Q: The target is an ArnR1-like winged helix-turn-helix domain-containing protein from a Candidatus Bathyarchaeota archaeon, possibly just one domain of it: MVDGLAGKRRGRIEIMMDILDRASKGMNKTDIGYGANLNLNMVNGYLPLLMKRGLIVRVDGETGDIFRITQKGRKVLKNYREIEKIT

The starting binder is this nanobody: QVQLQESGGGLVQAGGSLRLSCAASGTNFGSDQFGWYRQAPGKEREFVAAIVWDDATNYADSVKGRFTISRDNAKNTVYLQMNSLKPEDTAVYYCAVRHLSPGISPSRPYWGQGTQVTVSS

The predicted pose of the binder on its target:
Amino acid sequence: MVDGLAGKRRGRIEIMMDILDRASKGMNKTDIGYGANLNLNMVNGYLPLLMKRGLIVRVDGETGDIFRITQKGRKVLKNYREIEKIT
Amino acid sequence: QVQLQESGGGLVQAGGSLRLSCAASGTNFGSDQFGWYRQAPGKEREFVAAIVWDDATNYADSVKGRFTISRDNAKNTVYLQMNSLKPEDTAVYYCAVRHLSPGISPSRPYWGQGTQVTVSS
């Protein structure tokens, strides 16, 4: 849910969680950017960070790389959503 | 040294099933990505399926719902269960492994020798 005031920007953590959400079924880099409203430079900055933390994994694909949320990533996303409910 | 040995290929009638095995050594099932690729005569080697350390998988569209990649870490073995086989699945099937490190590009693939699958009408 995006309940921000007009003009409010997403924080870094919120962007990371949006990416994790889009990667739940596995997506290529372009579709992640589109779905999370990020340009390619931002996606290229966040994906390595998320992979380094074990939240997303790269998988070989037919026409290119697929990025998919890991079990650890699902737990992090779930915990973020619970915290968001009480703040 | 990475070593991959495929087995389980053969001749099968259309609609039938085969299970391919890939015995792996020199690999790390806790971090490596395994995959199956195939190459028909006169064609480029093409992606079939992949599985990573978190057991996440991906499949080529042409095999989704018919093929299942899996692994048994205790036996250092990767499998490809192929159901509802079609003549167009006829190819040499190769097991492959890539070393993965978080936030770093995967290694180049290491290939097995391949196993022939022939699906007759």

Where do they meet?

A: Mostly along the target's strands. The binder's CDR2 lies against target Val57, Val59, Arg68 and Thr70. Binder Gln33, Tyr37 and Arg98 converge on target Asp60, while CDR3 prolines reach target Lys52 and Arg58. All structures and outcomes here are computed, not measured.

Q: What does Ala50→Asn do in CDR2?

A: Ala50 grazes target Val59 and Asp60. The candidate scores far below the starting design and is dropped. It has no reliable pose, but a larger, polar side chain may fit poorly so close to the strand.

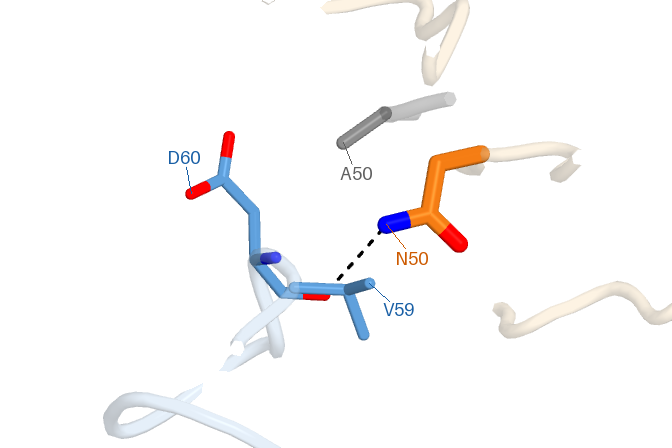
Ala50→Asn beside target Val59 and Asp60, with the old side chain gray, the new one orange and target residues blue. Only one of the repeated predictions is pictured each time, with dashes for its possible hydrogen bonds; the text follows the consensus of the predictions, so the two can differ.

Q: And Asp54→Glu, in the same loop?

A: Asp54 rests against target Thr70 and Gln71 and hydrogen-bonds to the latter's backbone. The mutation is predicted to diminish binding and is not kept. Glu54 makes no lasting contact, and packing on target Val59 and Arg68 is reduced, although binder Asp55 gains a salt bridge to target Arg74. With charge unchanged, the extra length is the likely problem.

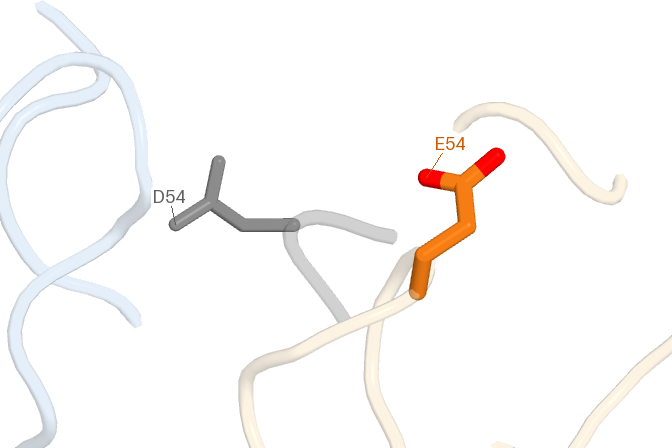
Asp54→Glu, with the old binder overlaid on the new pose and no target residue near enough to draw.

Q: How about Ala56→Ile?

A: This CDR2 alanine touches target Arg68. The candidate scores above the start and becomes the current lead. Ile56 spans target Val57, Arg68 and Thr70. The broader nonpolar contact probably outweighs what binder Val52 and Asp54 lose nearby.

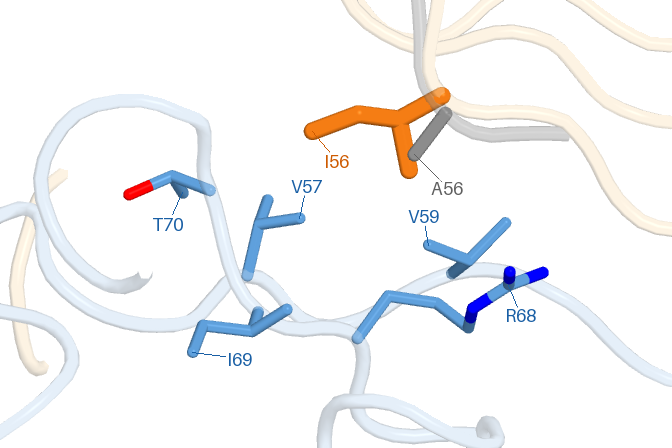
Ala56→Ile with target Val57, Arg68 and Thr70.

Q: What happens with Ser101→Lys in CDR3?

A: Ser101 has no stable partner on the target. The candidate scores level with the current lead, which stays. Binder Val52 and Asp54 recover contacts, but Lys101 finds no partner either, which may be why its charge matters little.

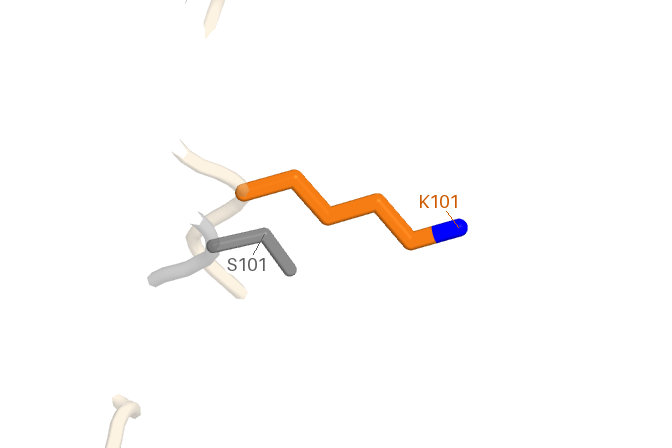
Ser101→Lys, with no target residue within drawing range.

Q: And the pair Ser101→Lys/Gly103→Glu?

A: Ser101 is free, while Gly103 brushes target Pro48, Met51 and Lys52. The pair is predicted to boost binding and is carried forward. The backbone of Glu103 hydrogen-bonds to target Arg58, and Lys101 skims target Met51 and Arg58. Binder Ile104 gains target Asn44, while binder Val52 takes over from Ile56 against target Val57. Since lysine alone changes little, replacing the flexible glycine may steady the loop, though the mutations could act together.

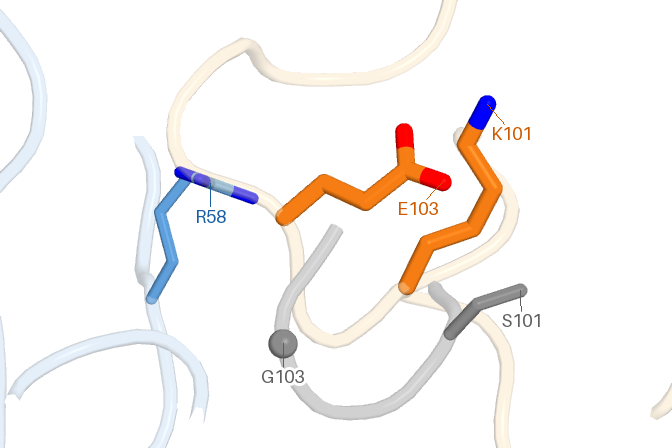
Ser101→Lys/Gly103→Glu near target Arg58, with the old binder overlaid on the new pose.

Q: What about Val52→Tyr/Ile56→Leu/Arg98→Leu?

A: In CDR2, Val52 sits on target Val57 and Val59, and Ile56 on target Arg68 and Thr70. In CDR3, Arg98 forms a salt bridge with target Asp60. This candidate scores far below the current lead and cannot be placed with confidence. Crowding by tyrosine and loss of the charge pair are both plausible, but no single mutation can be blamed.

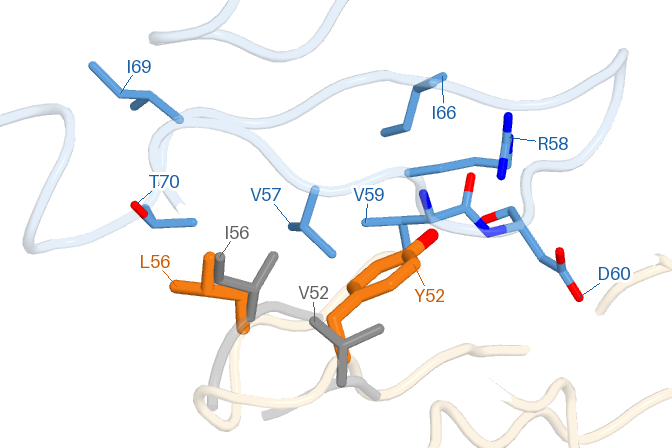
Val52→Tyr/Ile56→Leu overlaid on the earlier pose, near target Val57, Val59 and Thr70.

Q: How does Lys101→Thr/Glu103→Ser compare?

A: Lys101 lightly touches target Met51 and Arg58, and Glu103 bonds to that arginine through its backbone. Predicted binding is about the same, so the current lead stands. Thr101 and Ser103 keep those contacts, suggesting that neither charge is needed.

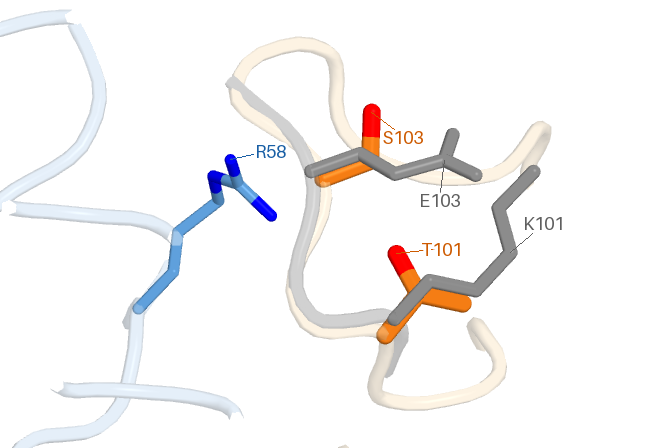
Lys101→Thr/Glu103→Ser beside target Arg58.

Q: And with a CDR1 mutation added, as Gln33→Val/Lys101→Thr/Glu103→Ser?

A: Gln33 lies against target Val59 and Asp60, hydrogen-bonding to the aspartate's backbone and side chain; the other two sit by target Arg58 as before. The set is predicted to diminish binding sharply, and no dependable pose emerges. Because the CDR3 pair is neutral alone, this points to Gln33→Val. Valine is shorter, and its side chain cannot make those hydrogen bonds.

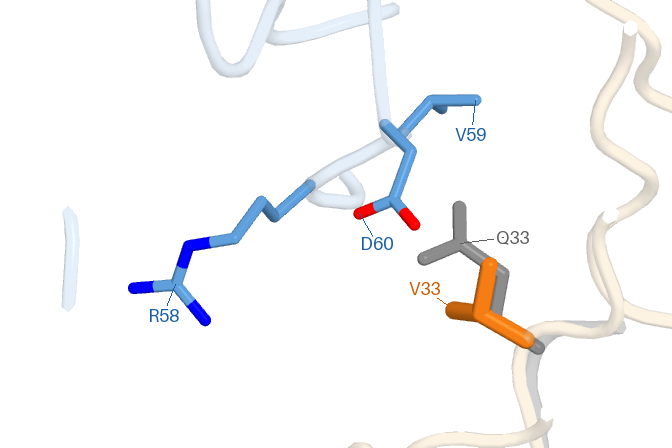
Gln33→Val overlaid on the earlier pose, with target Arg58, Val59 and Asp60.

Q: What comes of Glu103→Thr/Ile104→Leu/Pro109→Phe, all in CDR3?

A: Glu103 and Ile104 make backbone hydrogen bonds to target Arg58. Ile104 also meets target Lys29, Asn44, Leu47 and Pro48, while Pro109 has no regular contact. The candidate scores above the current lead and replaces it.

Thr103 keeps its bond. Leu104 trades target Lys29 for Phe67, and its backbone bond passes to binder Ser105. Phe109 just reaches target Asp60, whose side chain loses its bonds to binder Gln33 and Arg98; that arginine now pairs with target Asp65. The loop may sit better overall, but the credit belongs to the set.

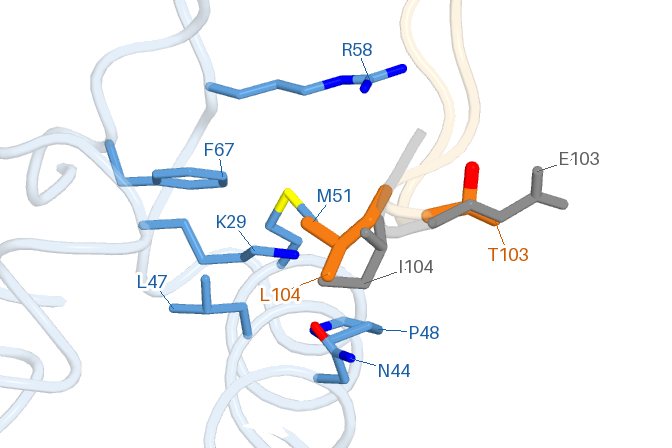
Glu103→Thr/Ile104→Leu with target Asn44, Leu47, Pro48, Arg58 and Phe67.

Q: What about Ala50→Tyr/Lys101→Val/Pro102→Gln?

A: Ala50 grazes target Val59 and Asp60, Lys101 grazes target Arg58, and Pro102 rests on the target helix at Met51 and Lys52. The candidate scores far below the current lead, with no trustworthy pose. As with asparagine, position 50 may lack room, though losing the rigid proline could also matter.

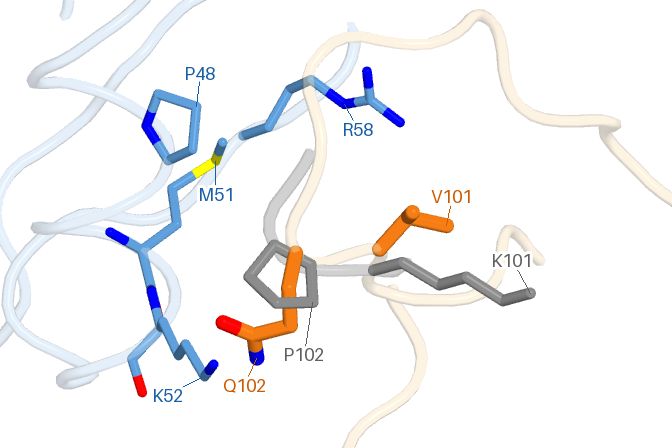
Lys101→Val/Pro102→Gln with target Pro48, Met51, Lys52 and Arg58.

Q: And Val52→Ile/Thr103→Ser/Leu104→Met?

A: Val52 covers target Val57 and Val59, Thr103 bonds to target Arg58, and Leu104 sits among target Asn44, Leu47, Pro48 and Phe67. The set is predicted to diminish binding and is left behind. Ile52 loses target Val59, Met104 exchanges target Asn44 for Lys29, and binder Asp54 lets go of target Gln71. Ser103 keeps its bond, so altered shape at 52 or 104 seems the likelier cause.

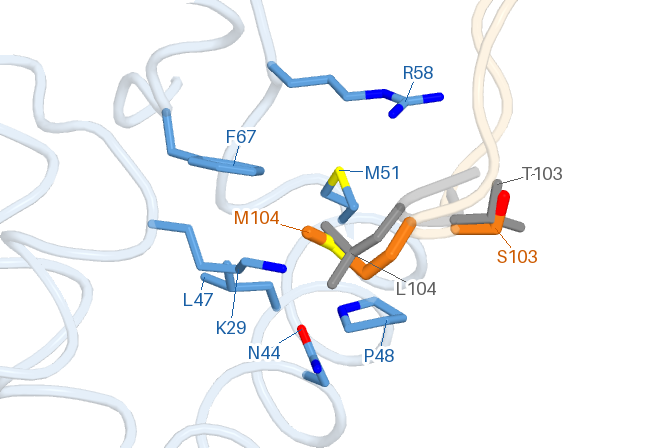
Thr103→Ser/Leu104→Met with target Lys29, Leu47, Pro48, Arg58 and Phe67.

Q: What does Ser105→Arg do?

A: This CDR3 serine hydrogen-bonds to target Arg58 through its backbone. The candidate roughly ties with the current lead and is not adopted. Arg105 makes the same bond, which apparently depends little on the side chain.

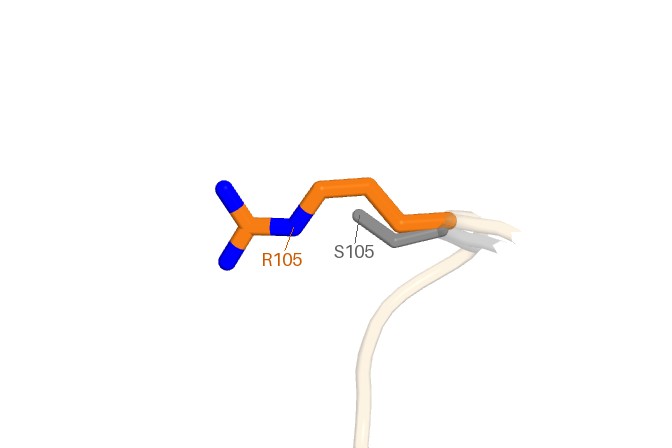
Ser105→Arg, with no target residue close enough to show.

Q: How about Arg98→Val/Lys101→Glu/Ser105→Trp?

A: Arg98 pairs with target Asp65, and all three lie near target Arg58. The candidate scores far below the current lead. It docks differently: Val98 meets target Ile83, Glu101 forms salt bridges with target Arg53 and Lys72, and Trp105 has no steady partner. The shift in charge or the added bulk may disfavor the earlier pose, and new salt bridges need not mean a better interface.

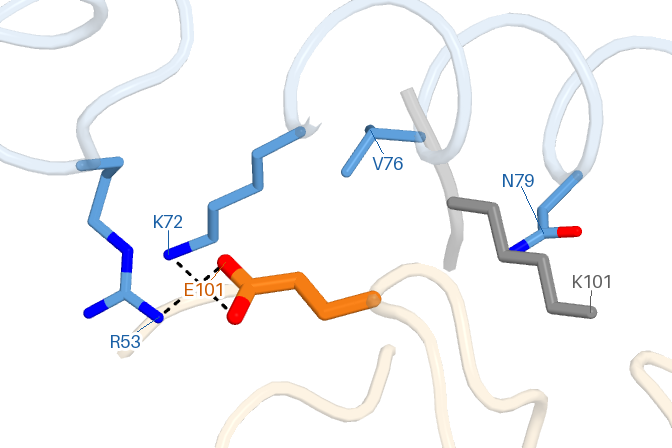
Lys101→Glu with target Arg53, Lys72 and Val76, the old binder overlaid on the new pose.

Q: And Val52→Ser/Ile56→Phe/Ser105→Gly?

A: Val52 and Ile56 together cover target Val57, Val59, Arg68 and Thr70, while Ser105 bonds to target Arg58. These mutations are predicted to diminish binding greatly. Gly105 retains the bond, but Ser52 only skims the surface and Phe56 packs against target Arg68 alone. Binder Thr57 also loses its backbone bond to that arginine. A poorer CDR2 fit is the probable cause.

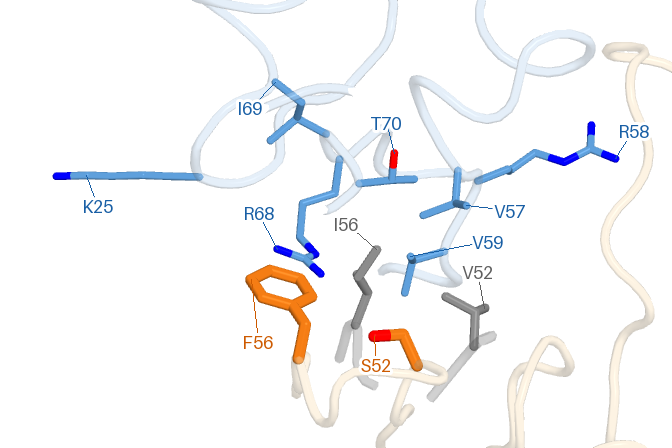
Val52→Ser/Ile56→Phe with target Val57, Val59, Arg68 and Thr70.

Q: What happens with Gly30→Ile/Gln33→Thr/Ser105→Arg?

A: In CDR1, Gly30 has no lasting contact and Gln33 bonds to the backbone of target Asp60. Ser105 holds target Arg58. The candidate scores far below the current lead and lacks a convincing pose. Arg105 is tolerated alone, so suspicion falls on CDR1: threonine may be too short to replace glutamine, or the loop may need its glycine.

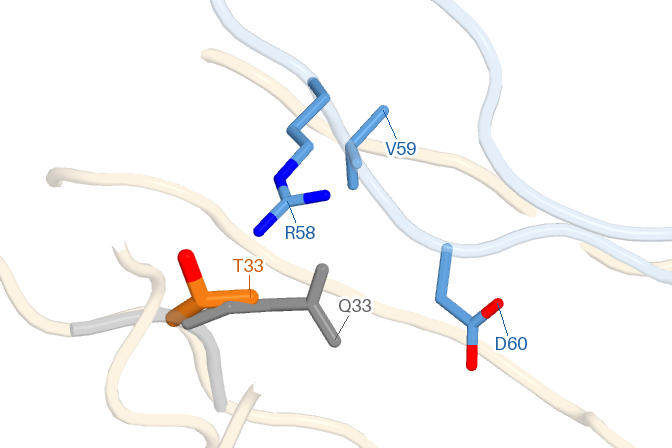
Gln33→Thr overlaid on the earlier pose, beside target Arg58, Val59 and Asp60.

Q: And Gln33→Asp/Ile56→Leu?

A: Gln33 engages target Asp60, and Ile56 lies across target Val57, Arg68 and Thr70. The pair is predicted to diminish binding severely, leaving the pose uncertain. Repulsion between the two aspartates is a reasonable guess, but leucine's effect is never seen separately.

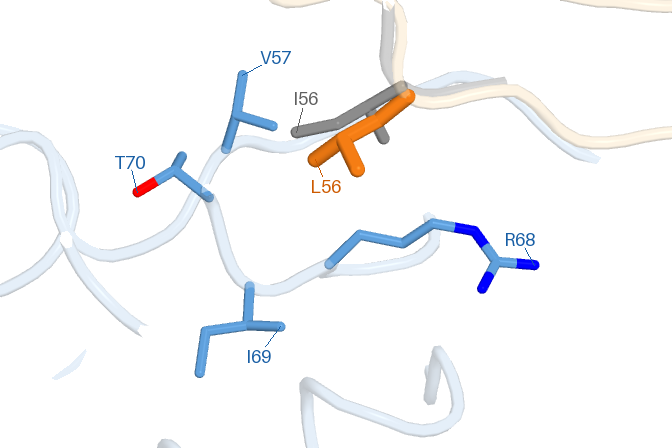
Ile56→Leu overlaid on the earlier pose, with target Val57, Arg68 and Thr70.

Q: What does Leu104→Ile do?

A: Leu104 contacts target Asn44, Leu47, Pro48 and Phe67. The reversion scores about the same as the current lead, so leucine stays. Ile104 touches the same residues, suggesting that the earlier three-part gain owes more to Thr103, Phe109 or both.

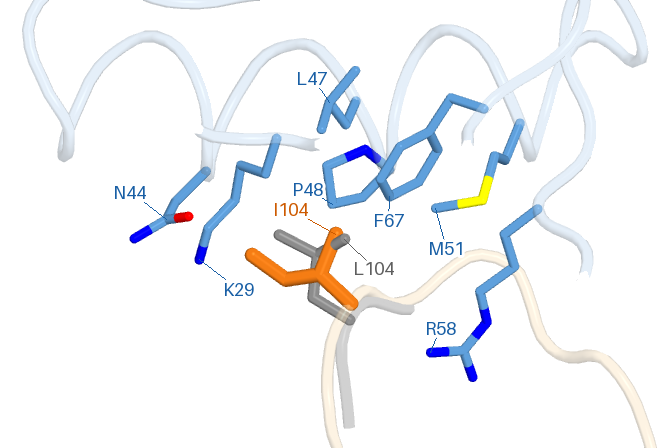
Leu104→Ile among target Asn44, Leu47, Pro48 and Phe67.

Q: Which design is best overall?

A: The one carrying Ala56→Ile/Ser101→Lys/Gly103→Thr/Ile104→Leu/Pro109→Phe, which scores far above the start and has a confidently predicted interface: QVQLQESGGGLVQAGGSLRLSCAASGTNFGSDQFGWYRQAPGKEREFVAAIVWDDITNYADSVKGRFTISRDNAKNTVYLQMNSLKPEDTAVYYCAVRHLKPTLSPSRFYWGQGTQVTVSS

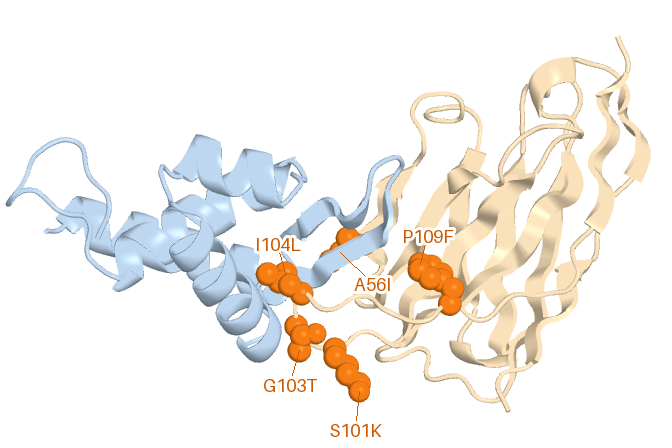
The final complex, with the target pale blue, the binder pale orange and side chains that differ from the start as orange spheres.

Q: So what does this target want from a binder?

A: The predictions favor hydrogen-bond donors around target Asp60, notably binder Gln33, alongside Tyr37 and Asn58, which are never varied. On the target's strands they favor branched nonpolar side chains, binder Val52 and Ile56, with the short Asp54 reaching target Gln71.

In CDR3 they favor leucine or isoleucine at 104 against target Leu47, Pro48 and Phe67, and backbone bonds from 103 and 105 to target Arg58. Positions 101, 103 and 105 each accept more than one polar side chain. Binder Arg98 and Pro102 look worth keeping, though neither is changed alone.

They argue against valine at 33, asparagine at 50 and glutamate at 54. Less directly, through combined mutations, they also discourage other short or acidic residues at 33, bulk at 50, and reshaping the pair at 52 and 56.